The target is bacterial bS16, a protein of the small ribosomal subunit.

Target sequence: MPVRIRLMRLGRKKKPFFRVIAADSRSPRDGKFLDILGYYNPLKEPYEFKVDSEKVKLWLQRGAEPTETVRALLKREGLL

Starting nanobody: QVQLVESGGGMVQPGGSLRLSCAASGFTSDYIEMSWVRRAPGKGPEWVSGIWELLDSTYYADSVKGRFTISRDNAKNTLYLQMNSLKPEDTALYYCVKVFWEGKSLKSSWGQGTQVTVSS

Predicted starting complex, target first:
């Protein structure tokens, strides 16, 4: 089964903060993931998206598939 | 260099409680979170609980929600994990982990771990 690069919620519903993680697509949303790639804070203005680009490149090379939201963020950072 | 020393592990009966401590030393300029990670015998790591720089940004794995409470004493630079209603499946080596930026690289520092054994 493929590995996904996805957001994992760290914050509350009204104060979202996210880890950017690599996880097996069959894993539960929380608790179990393969690697932490960065963080996303959508409440900052401008929003803050910071990832370890070398980790992102390695996981993409291994066939990890970003979710649509993560894909858009990675494209804006020039990593896709 | 960041150093993390866990303590508070031990042997308890099911239903019991333990409080783990993690003393952190050393400086990191861009730390992001501190977390507890456990490794049960024959299993990979499970990120049990974490606390983001702000106290209202905490995380718990489903397996421990309602039973474990993470907290931090900034004055003592110490992370805690209060574990209540312990079950045999909570038996594991519990590590304290600090995640931080070093330039463009996302780094983590791990302690040596403290053993928690829950058995009748």
């Amino acid at each position: 089964m493929p590995v996904r690069i996805r957001l994992m919620r760290l914050g509350r519903k009204k104060k979202p903060f996210f880890r950017v993680i690599a996880a097996d697509s069959r894993s539960p949303r929380d608790g179990k993931f393969l690697d932490i790639l960065g963080y996303y804070n959508p409440l900052k203005e401008p929003y803050e998206f910071k990832v370890d680009s070398e980790k992102v490149k390695l996981w993409l090379q291994r066939g990890a598939e970003p979710t649509e939201t993560v894909r858009a963020l990675l494209k804006r950072e020039g990593l896709l | 260099q960041v150093q993390l020393v866990e303590s508070g592990g031990g042997m308890v009966q099911p239903g019991g409680s333990l409080r783990l401590s993690c003393a952190a030393s050393g400086f990191t300029s861009d730390y992001i979170e501190m977390s507890w990670v456990r490794r049960a015998p024959g299993k990979g790591p499970e990120w049990v609980s974490g606390i983001w720089e702000l106290l209202d940004s905490t995380y718990y794995a489903d397996s421990v929600k309602g039973r474990f409470t993470i907290s931090r004493d900034n004055a003592k630079n110490t992370l805690y994990l209060q574990m209540n209603s312990l079950k045999p499946e909570d038996t594991a080596l519990y590590y304290c982990v600090k995640v931080f930026w070093e330039g463009k690289s996302l780094k983590s520092s791990w302690g040596q771990g403290t053993q928690v054994t829950v058995s009748s």

The site spans strand residues Arg19, Ile36 to Tyr39, Asn41, Lys50 and Val51, loop residues Leu10, Phe17, Asp30, Phe33 and Asp52, and helix residue Lys55. All structures and effects on binding here are computed, not measured. Each variant makes replacements in the parent, the best binder so far, and is compared with it.

## S57F, Y59R and L106H

Q: In the binder's CDR2, Ser57 has no steady contact and Tyr59 rests on target Met8 and Leu10. In CDR3, Leu106 lies against target Ile36, Leu37 and Tyr39, its backbone hydrogen-bonded to Asp52. Imagine S57F, Y59R and L106H together. How would affinity compare?

A: Predicted affinity is much lower. No reliable pose emerges, so contacts cannot apportion the blame.

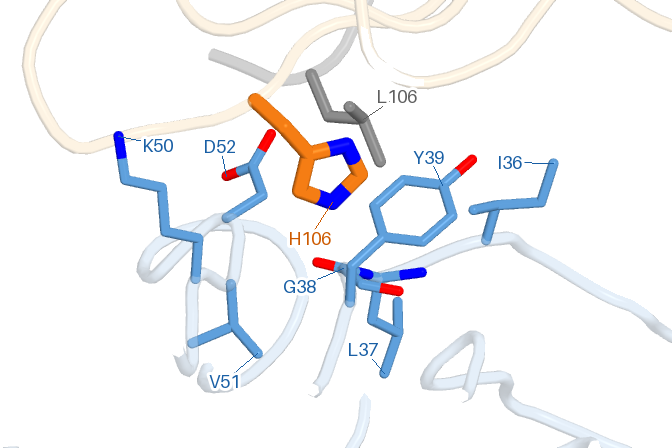
L106H near target Ile36, Leu37 and Tyr39, with the old side chain gray, the new orange and target residues blue. In every panel, a dashed line is a polar contact in that particular model; the discussion ignores those that don't recur across predictions.

## L55V

Q: Binder Leu55, in CDR2, has no steady partner. Would you expect L55V to loosen the hold?

A: No, the modelled hold is about unchanged, and the parent stays. Valine reaches target Phe17, but lost packing on target Tyr39 may offset that.

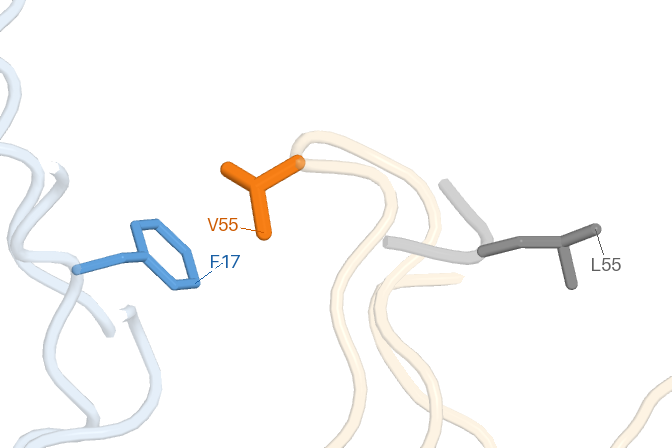
L55V beside target Phe17, with the parent laid onto the new pose.

## Y59N

Q: We need a binder at least as good as the parent. Does Y59N, replacing the ring against target Met8 and Leu10, clear that bar?

A: No, it is predicted to fall short. Asparagine makes no lasting contact, probably being too small and polar for those hydrophobic neighbours.

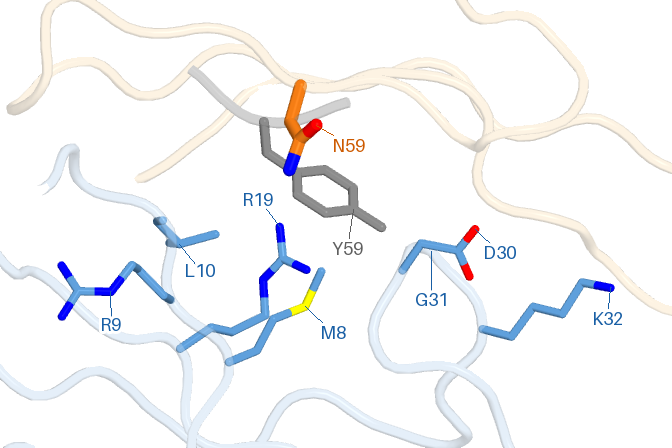
Y59N near target Met8, Leu10 and Arg19.

## D56A, Y59I and S105Y

Q: Binder Asp56 in CDR2 lacks a steady partner, Tyr59 meets target Met8 and Leu10, and CDR3's Ser105 grazes target Asp52. How would affinity compare with D56A, Y59I and S105Y?

A: It is predicted to be lower. Alanine stays unengaged, the new tyrosine only brushes target Asp52 and Glu54, and isoleucine keeps Leu10 but loses Met8. Removing the ring at 59 may be responsible, though it is not isolated here.

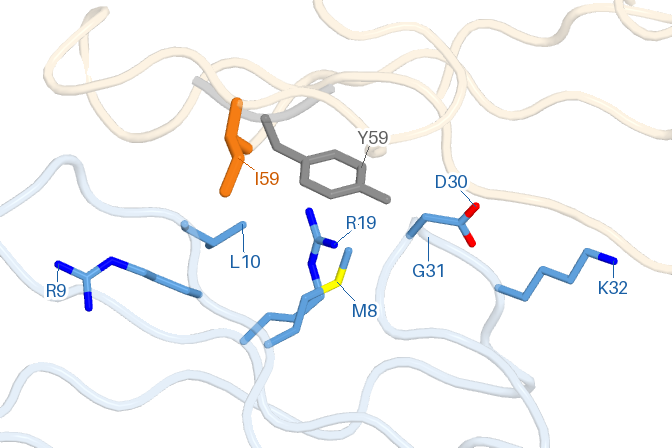
Y59I near target Met8, Leu10 and Arg19.

## W101M

Q: CDR3's Trp101 covers target Gly38, Lys50, Val51 and Asp52. Would W101M loosen the hold?

A: Yes, the computed hold loosens. Methionine merely grazes target Lys50, the pose shifts, and binder Leu106 loses target Ile36, Leu37 and Asp52. The broad, rigid indole probably anchors the loop as a flexible chain cannot.

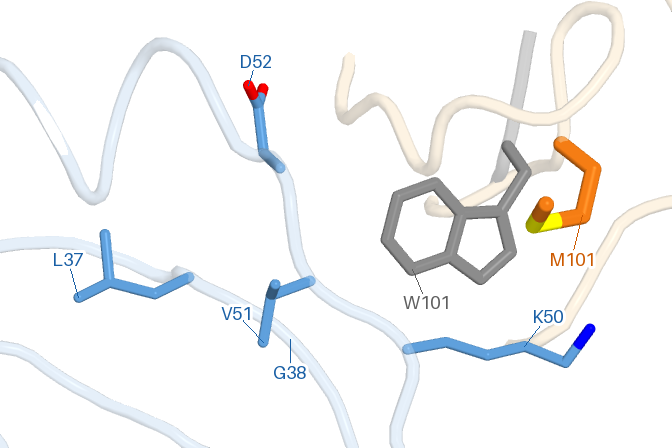
W101M beside target Gly38, Lys50, Val51 and Asp52.

## Y59Q, W101Y and L106M

Q: Binder Tyr59 touches target Met8 and Leu10, while binder Trp101 and Leu106 cover the target's Ile36 to Tyr39 strand. Does a variant with Y59Q, W101Y and L106M match the parent?

A: No, it is predicted to fall far short, with no dependable pose. Disturbing both loops' packing may be too much, but the individual costs are unknown.

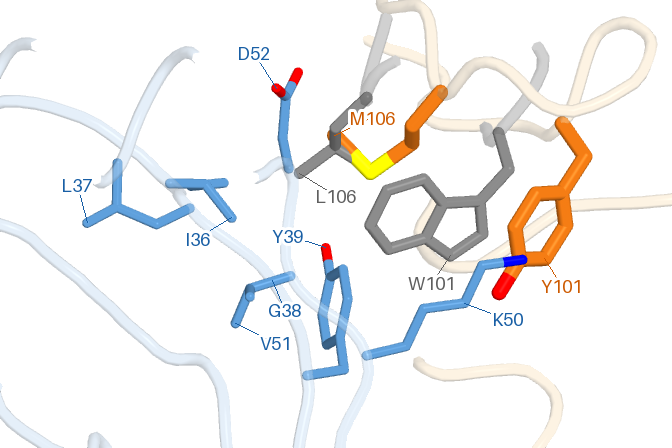
L106M and W101Y laid onto the parent's pose, near target Ile36 to Tyr39 and Lys50 to Asp52.

## S105K

Q: Binder Ser105 only skims target Asp52. Imagine S105K alone. How would affinity compare?

A: Predicted affinity is higher, and this variant becomes the parent. Lysine forms a salt bridge with target Glu54, so its reach and positive charge probably explain the gain.

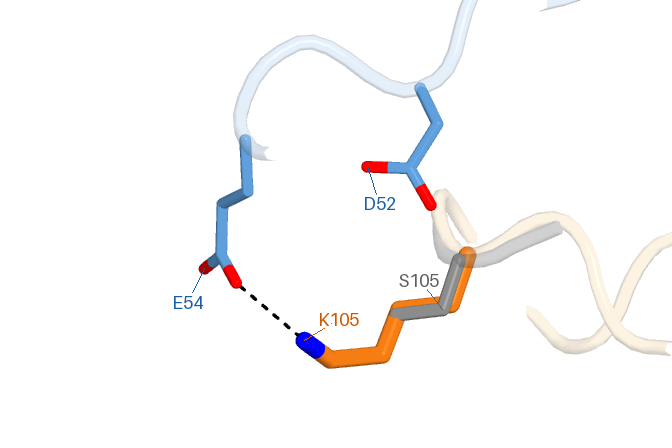
S105K beside target Asp52 and Glu54.

## I32V, D56L and L106A

Q: CDR1's Ile32 leans on target Tyr39, binder Asp56 now forms a salt bridge with target Lys15, and binder Leu106 meets target Ile36, Leu37 and Tyr39. Would I32V, D56L and L106A loosen the hold?

A: Yes, the predicted hold loosens greatly, and no trustworthy pose remains. Less hydrophobic bulk and the missing charge could both contribute.

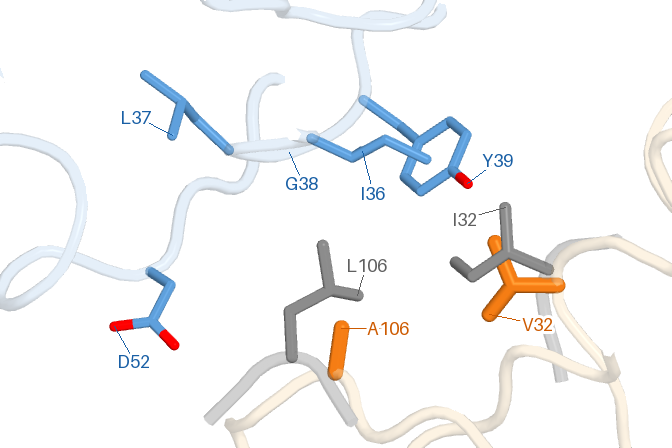
L106A and I32V laid onto the parent's pose, near target Ile36, Leu37 and Tyr39.

## E33D

Q: CDR1's Glu33 forms a salt bridge with target Arg19, and both hydrogen-bonds to and rests against target Tyr39. Does E33D meet the parent's standard?

A: No, the prediction puts it far below. Aspartate keeps the bridge but loses Tyr39, as does binder Leu106. Being one carbon shorter, it apparently cannot serve both partners.

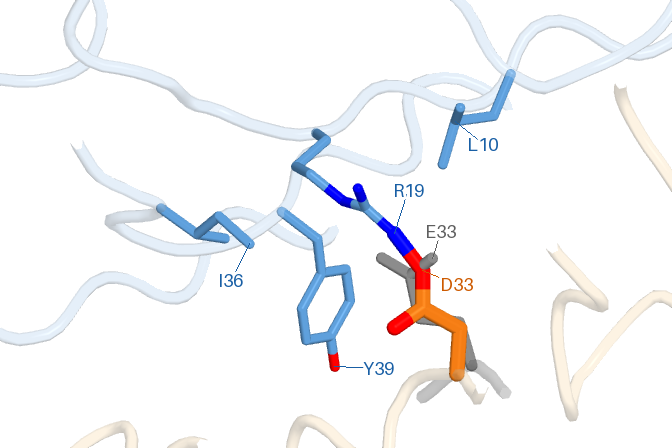
E33D near target Arg19 and Tyr39.

## W52I

Q: CDR2's Trp52 sits against target Leu10 and Phe17. How would affinity change with W52I?

A: Computed affinity rises, making this the parent. Isoleucine keeps both contacts, while binder Tyr59 trades target Met8 and Gly31 for a hydrogen bond to Arg19. The smaller hydrophobic side chain may let that tyrosine settle better.

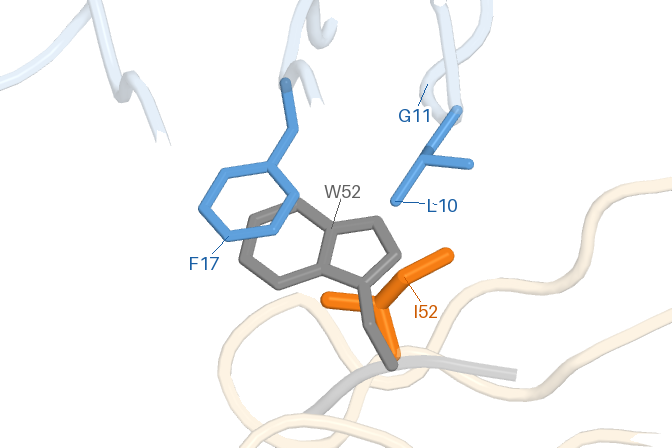
W52I beside target Leu10 and Phe17.

## Y59N with Ile52

Q: Binder Tyr59 now lies against target Leu10 and Arg19, hydrogen-bonding to the latter. Would Y59N loosen this hold?

A: Yes, the modelled hold loosens. Asparagine touches Leu10 and hydrogen-bonds to its backbone, which apparently does not repay losing Arg19.

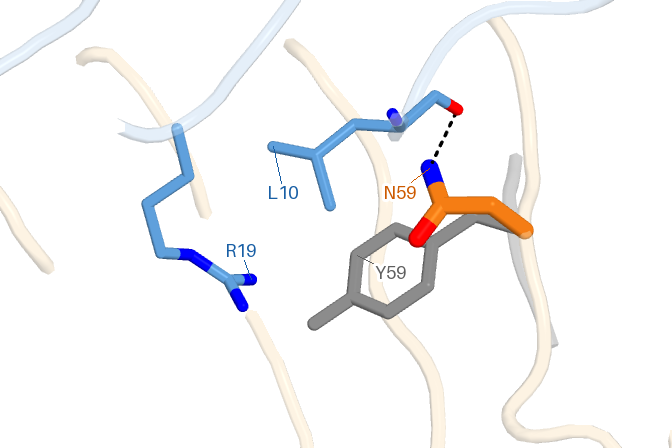
Y59N beside target Leu10 and Arg19.

## L106H

Q: Binder Leu106 nestles against target Ile36, Leu37 and Tyr39. Is L106H alone at least as good as the parent?

A: No, it is predicted to be far worse, without a credible pose. A polar ring probably suits this hydrophobic patch poorly.

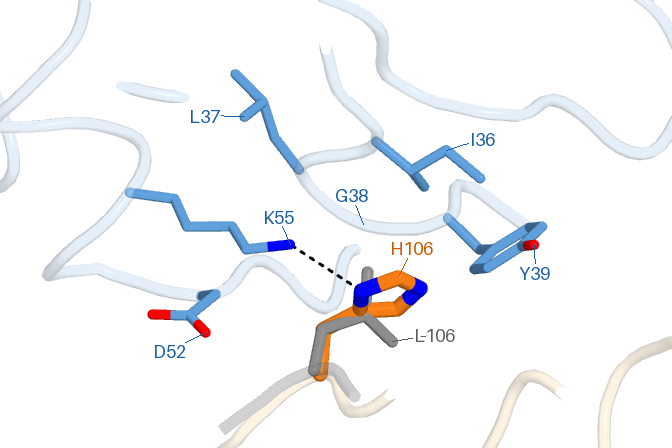
L106H near target Ile36, Leu37, Tyr39 and Asp52.

## L106F

Q: Binder Leu106 also hydrogen-bonds through its backbone to target Asp52. Imagine L106F. How would affinity compare?

A: Predicted affinity is much lower. Phenylalanine touches target Ile36, Leu37, Gly38 and Asp52 but loses Tyr39 and the hydrogen bond, and binder Trp101 loses target Gly38 and Asp52. The larger ring seems to crowd its neighbour.

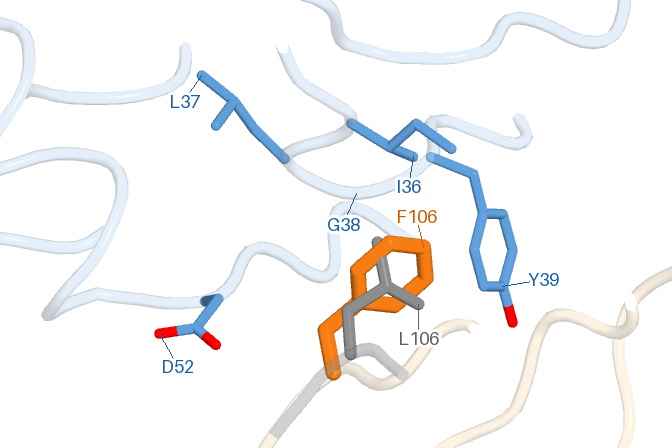
L106F beside target Ile36 to Tyr39 and Asp52.

## L106G

Q: Would L106G, removing the side chain that meets target Ile36, Leu37 and Tyr39, loosen the hold?

A: Yes, the computed hold weakens sharply, and the pose becomes uncertain. Glycine presumably leaves the patch uncovered and the loop more flexible.

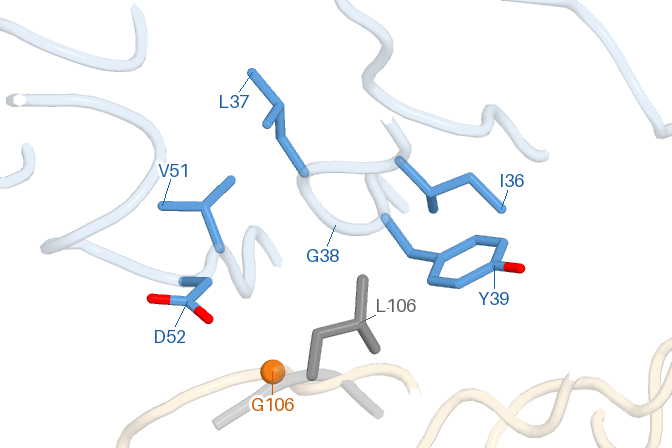
L106G near target Ile36, Leu37 and Tyr39.

## Y59Q

Q: Binder Tyr59 engages target Leu10 and Arg19. Does Y59Q clear the parent's bar?

A: No, it is predicted to miss widely. Glutamine keeps Leu10 but loses Arg19, suggesting that an amide cannot stand in for the phenol ring.

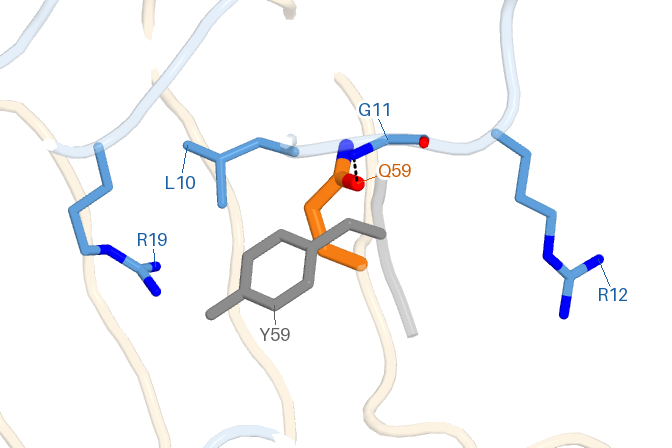
Y59Q beside target Leu10 and Arg19.

## V99I

Q: CDR3's Val99 touches target Tyr39. How would affinity compare with V99I?

A: Predicted affinity is comparable, so the parent stays. Isoleucine touches the same ring, and its extra carbon appears to add little.

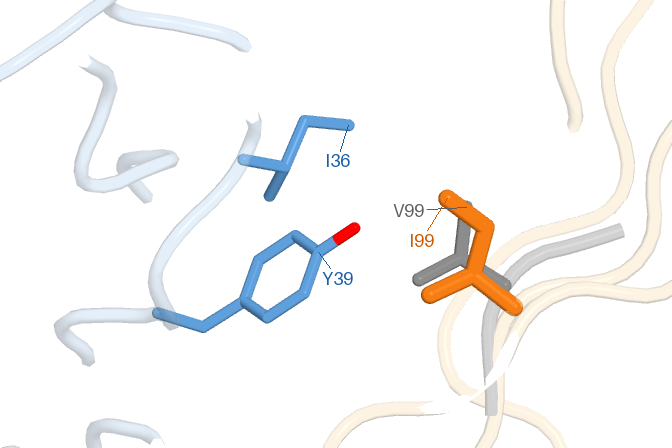
V99I near target Ile36 and Tyr39.

## Y59D

Q: Would Y59D, replacing the ring against target Leu10 and Arg19, loosen the hold?

A: Yes, the modelled hold loosens greatly. Aspartate only brushes target Arg9, Leu10 and Gly11. It is probably too short to pair with Arg19, and its charge is ill suited to Leu10.

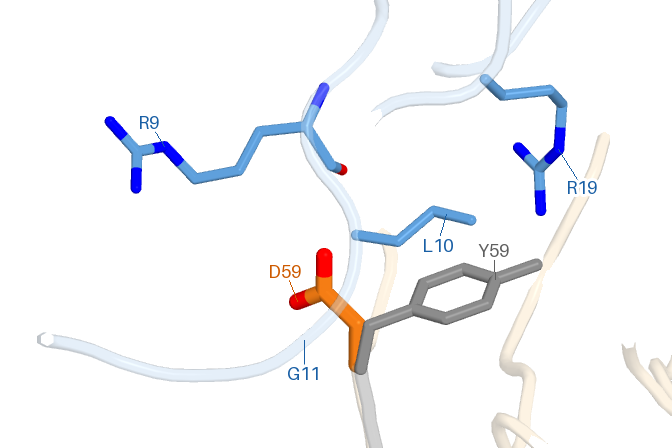
Y59D near target Arg9, Leu10, Gly11 and Arg19.

## L54S, L55V and G103N

Q: CDR2's Leu54 grazes target Phe17 and Asn41, binder Leu55 now rests on Phe17, and CDR3's Gly103 has no steady partner. Does a variant with L54S, L55V and G103N reach the parent's level?

A: Yes, it is predicted to surpass it, and is kept. Serine and valine retain their predecessors' contacts, asparagine adds none, and the framework loses contacts with target Gly31. The contacts do not explain the gain, and no single replacement can take the credit.

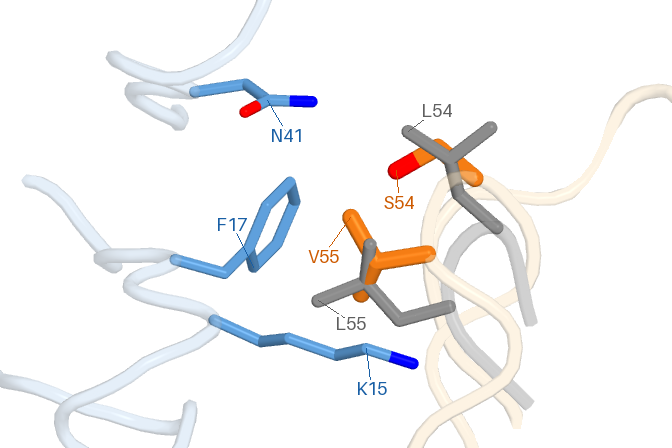
L55V and L54S near target Lys15, Phe17 and Asn41.

## What the target wants

The best design carries W52I, L54S, L55V, G103N and S105K, and is predicted to bind far better than the start, with a confidently modelled interface.

Final sequence: QVQLVESGGGMVQPGGSLRLSCAASGFTSDYIEMSWVRRAPGKGPEWVSGIIESVDSTYYADSVKGRFTISRDNAKNTLYLQMNSLKPEDTALYYCVKVFWENKKLKSSWGQGTQVTVSS

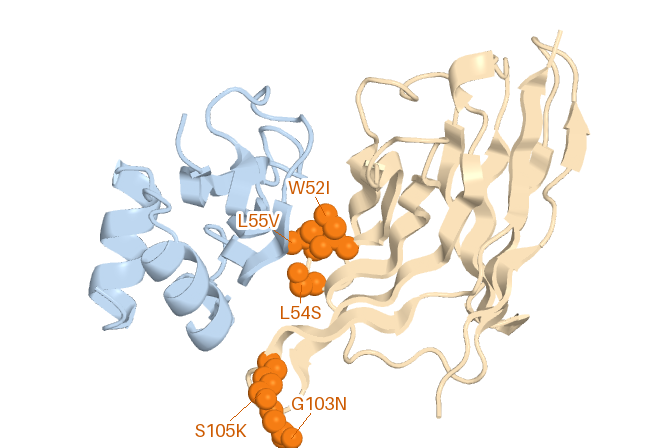
The final complex, with the target pale blue, the binder pale orange and side chains that differ from the start as orange spheres.

The predictions favor a CDR3 that covers the target's Ile36 to Tyr39 strand with a broad tryptophan at 101 and a leucine at 106. Binder Ile32 and Val99 add packing on target Tyr39, with isoleucine tolerated at 99, and glutamate at 33 reaches both that ring and target Arg19. Framework Trp47 lies against target Arg19, Phe33 and Ile36.

In CDR2, they favor tyrosine at 59 for target Leu10 and Arg19, and isoleucine over tryptophan at 52 for target Leu10 and Phe17. Lysine is preferred to serine at binder position 105, although its salt bridge is not among the final model's main contacts.

The predictions argue against shortening binder Glu33, putting methionine at 101, or exchanging Tyr59 for an amide or aspartate. Position 106 looks especially demanding: polar histidine, bulky phenylalanine and bare glycine each bring a large predicted loss.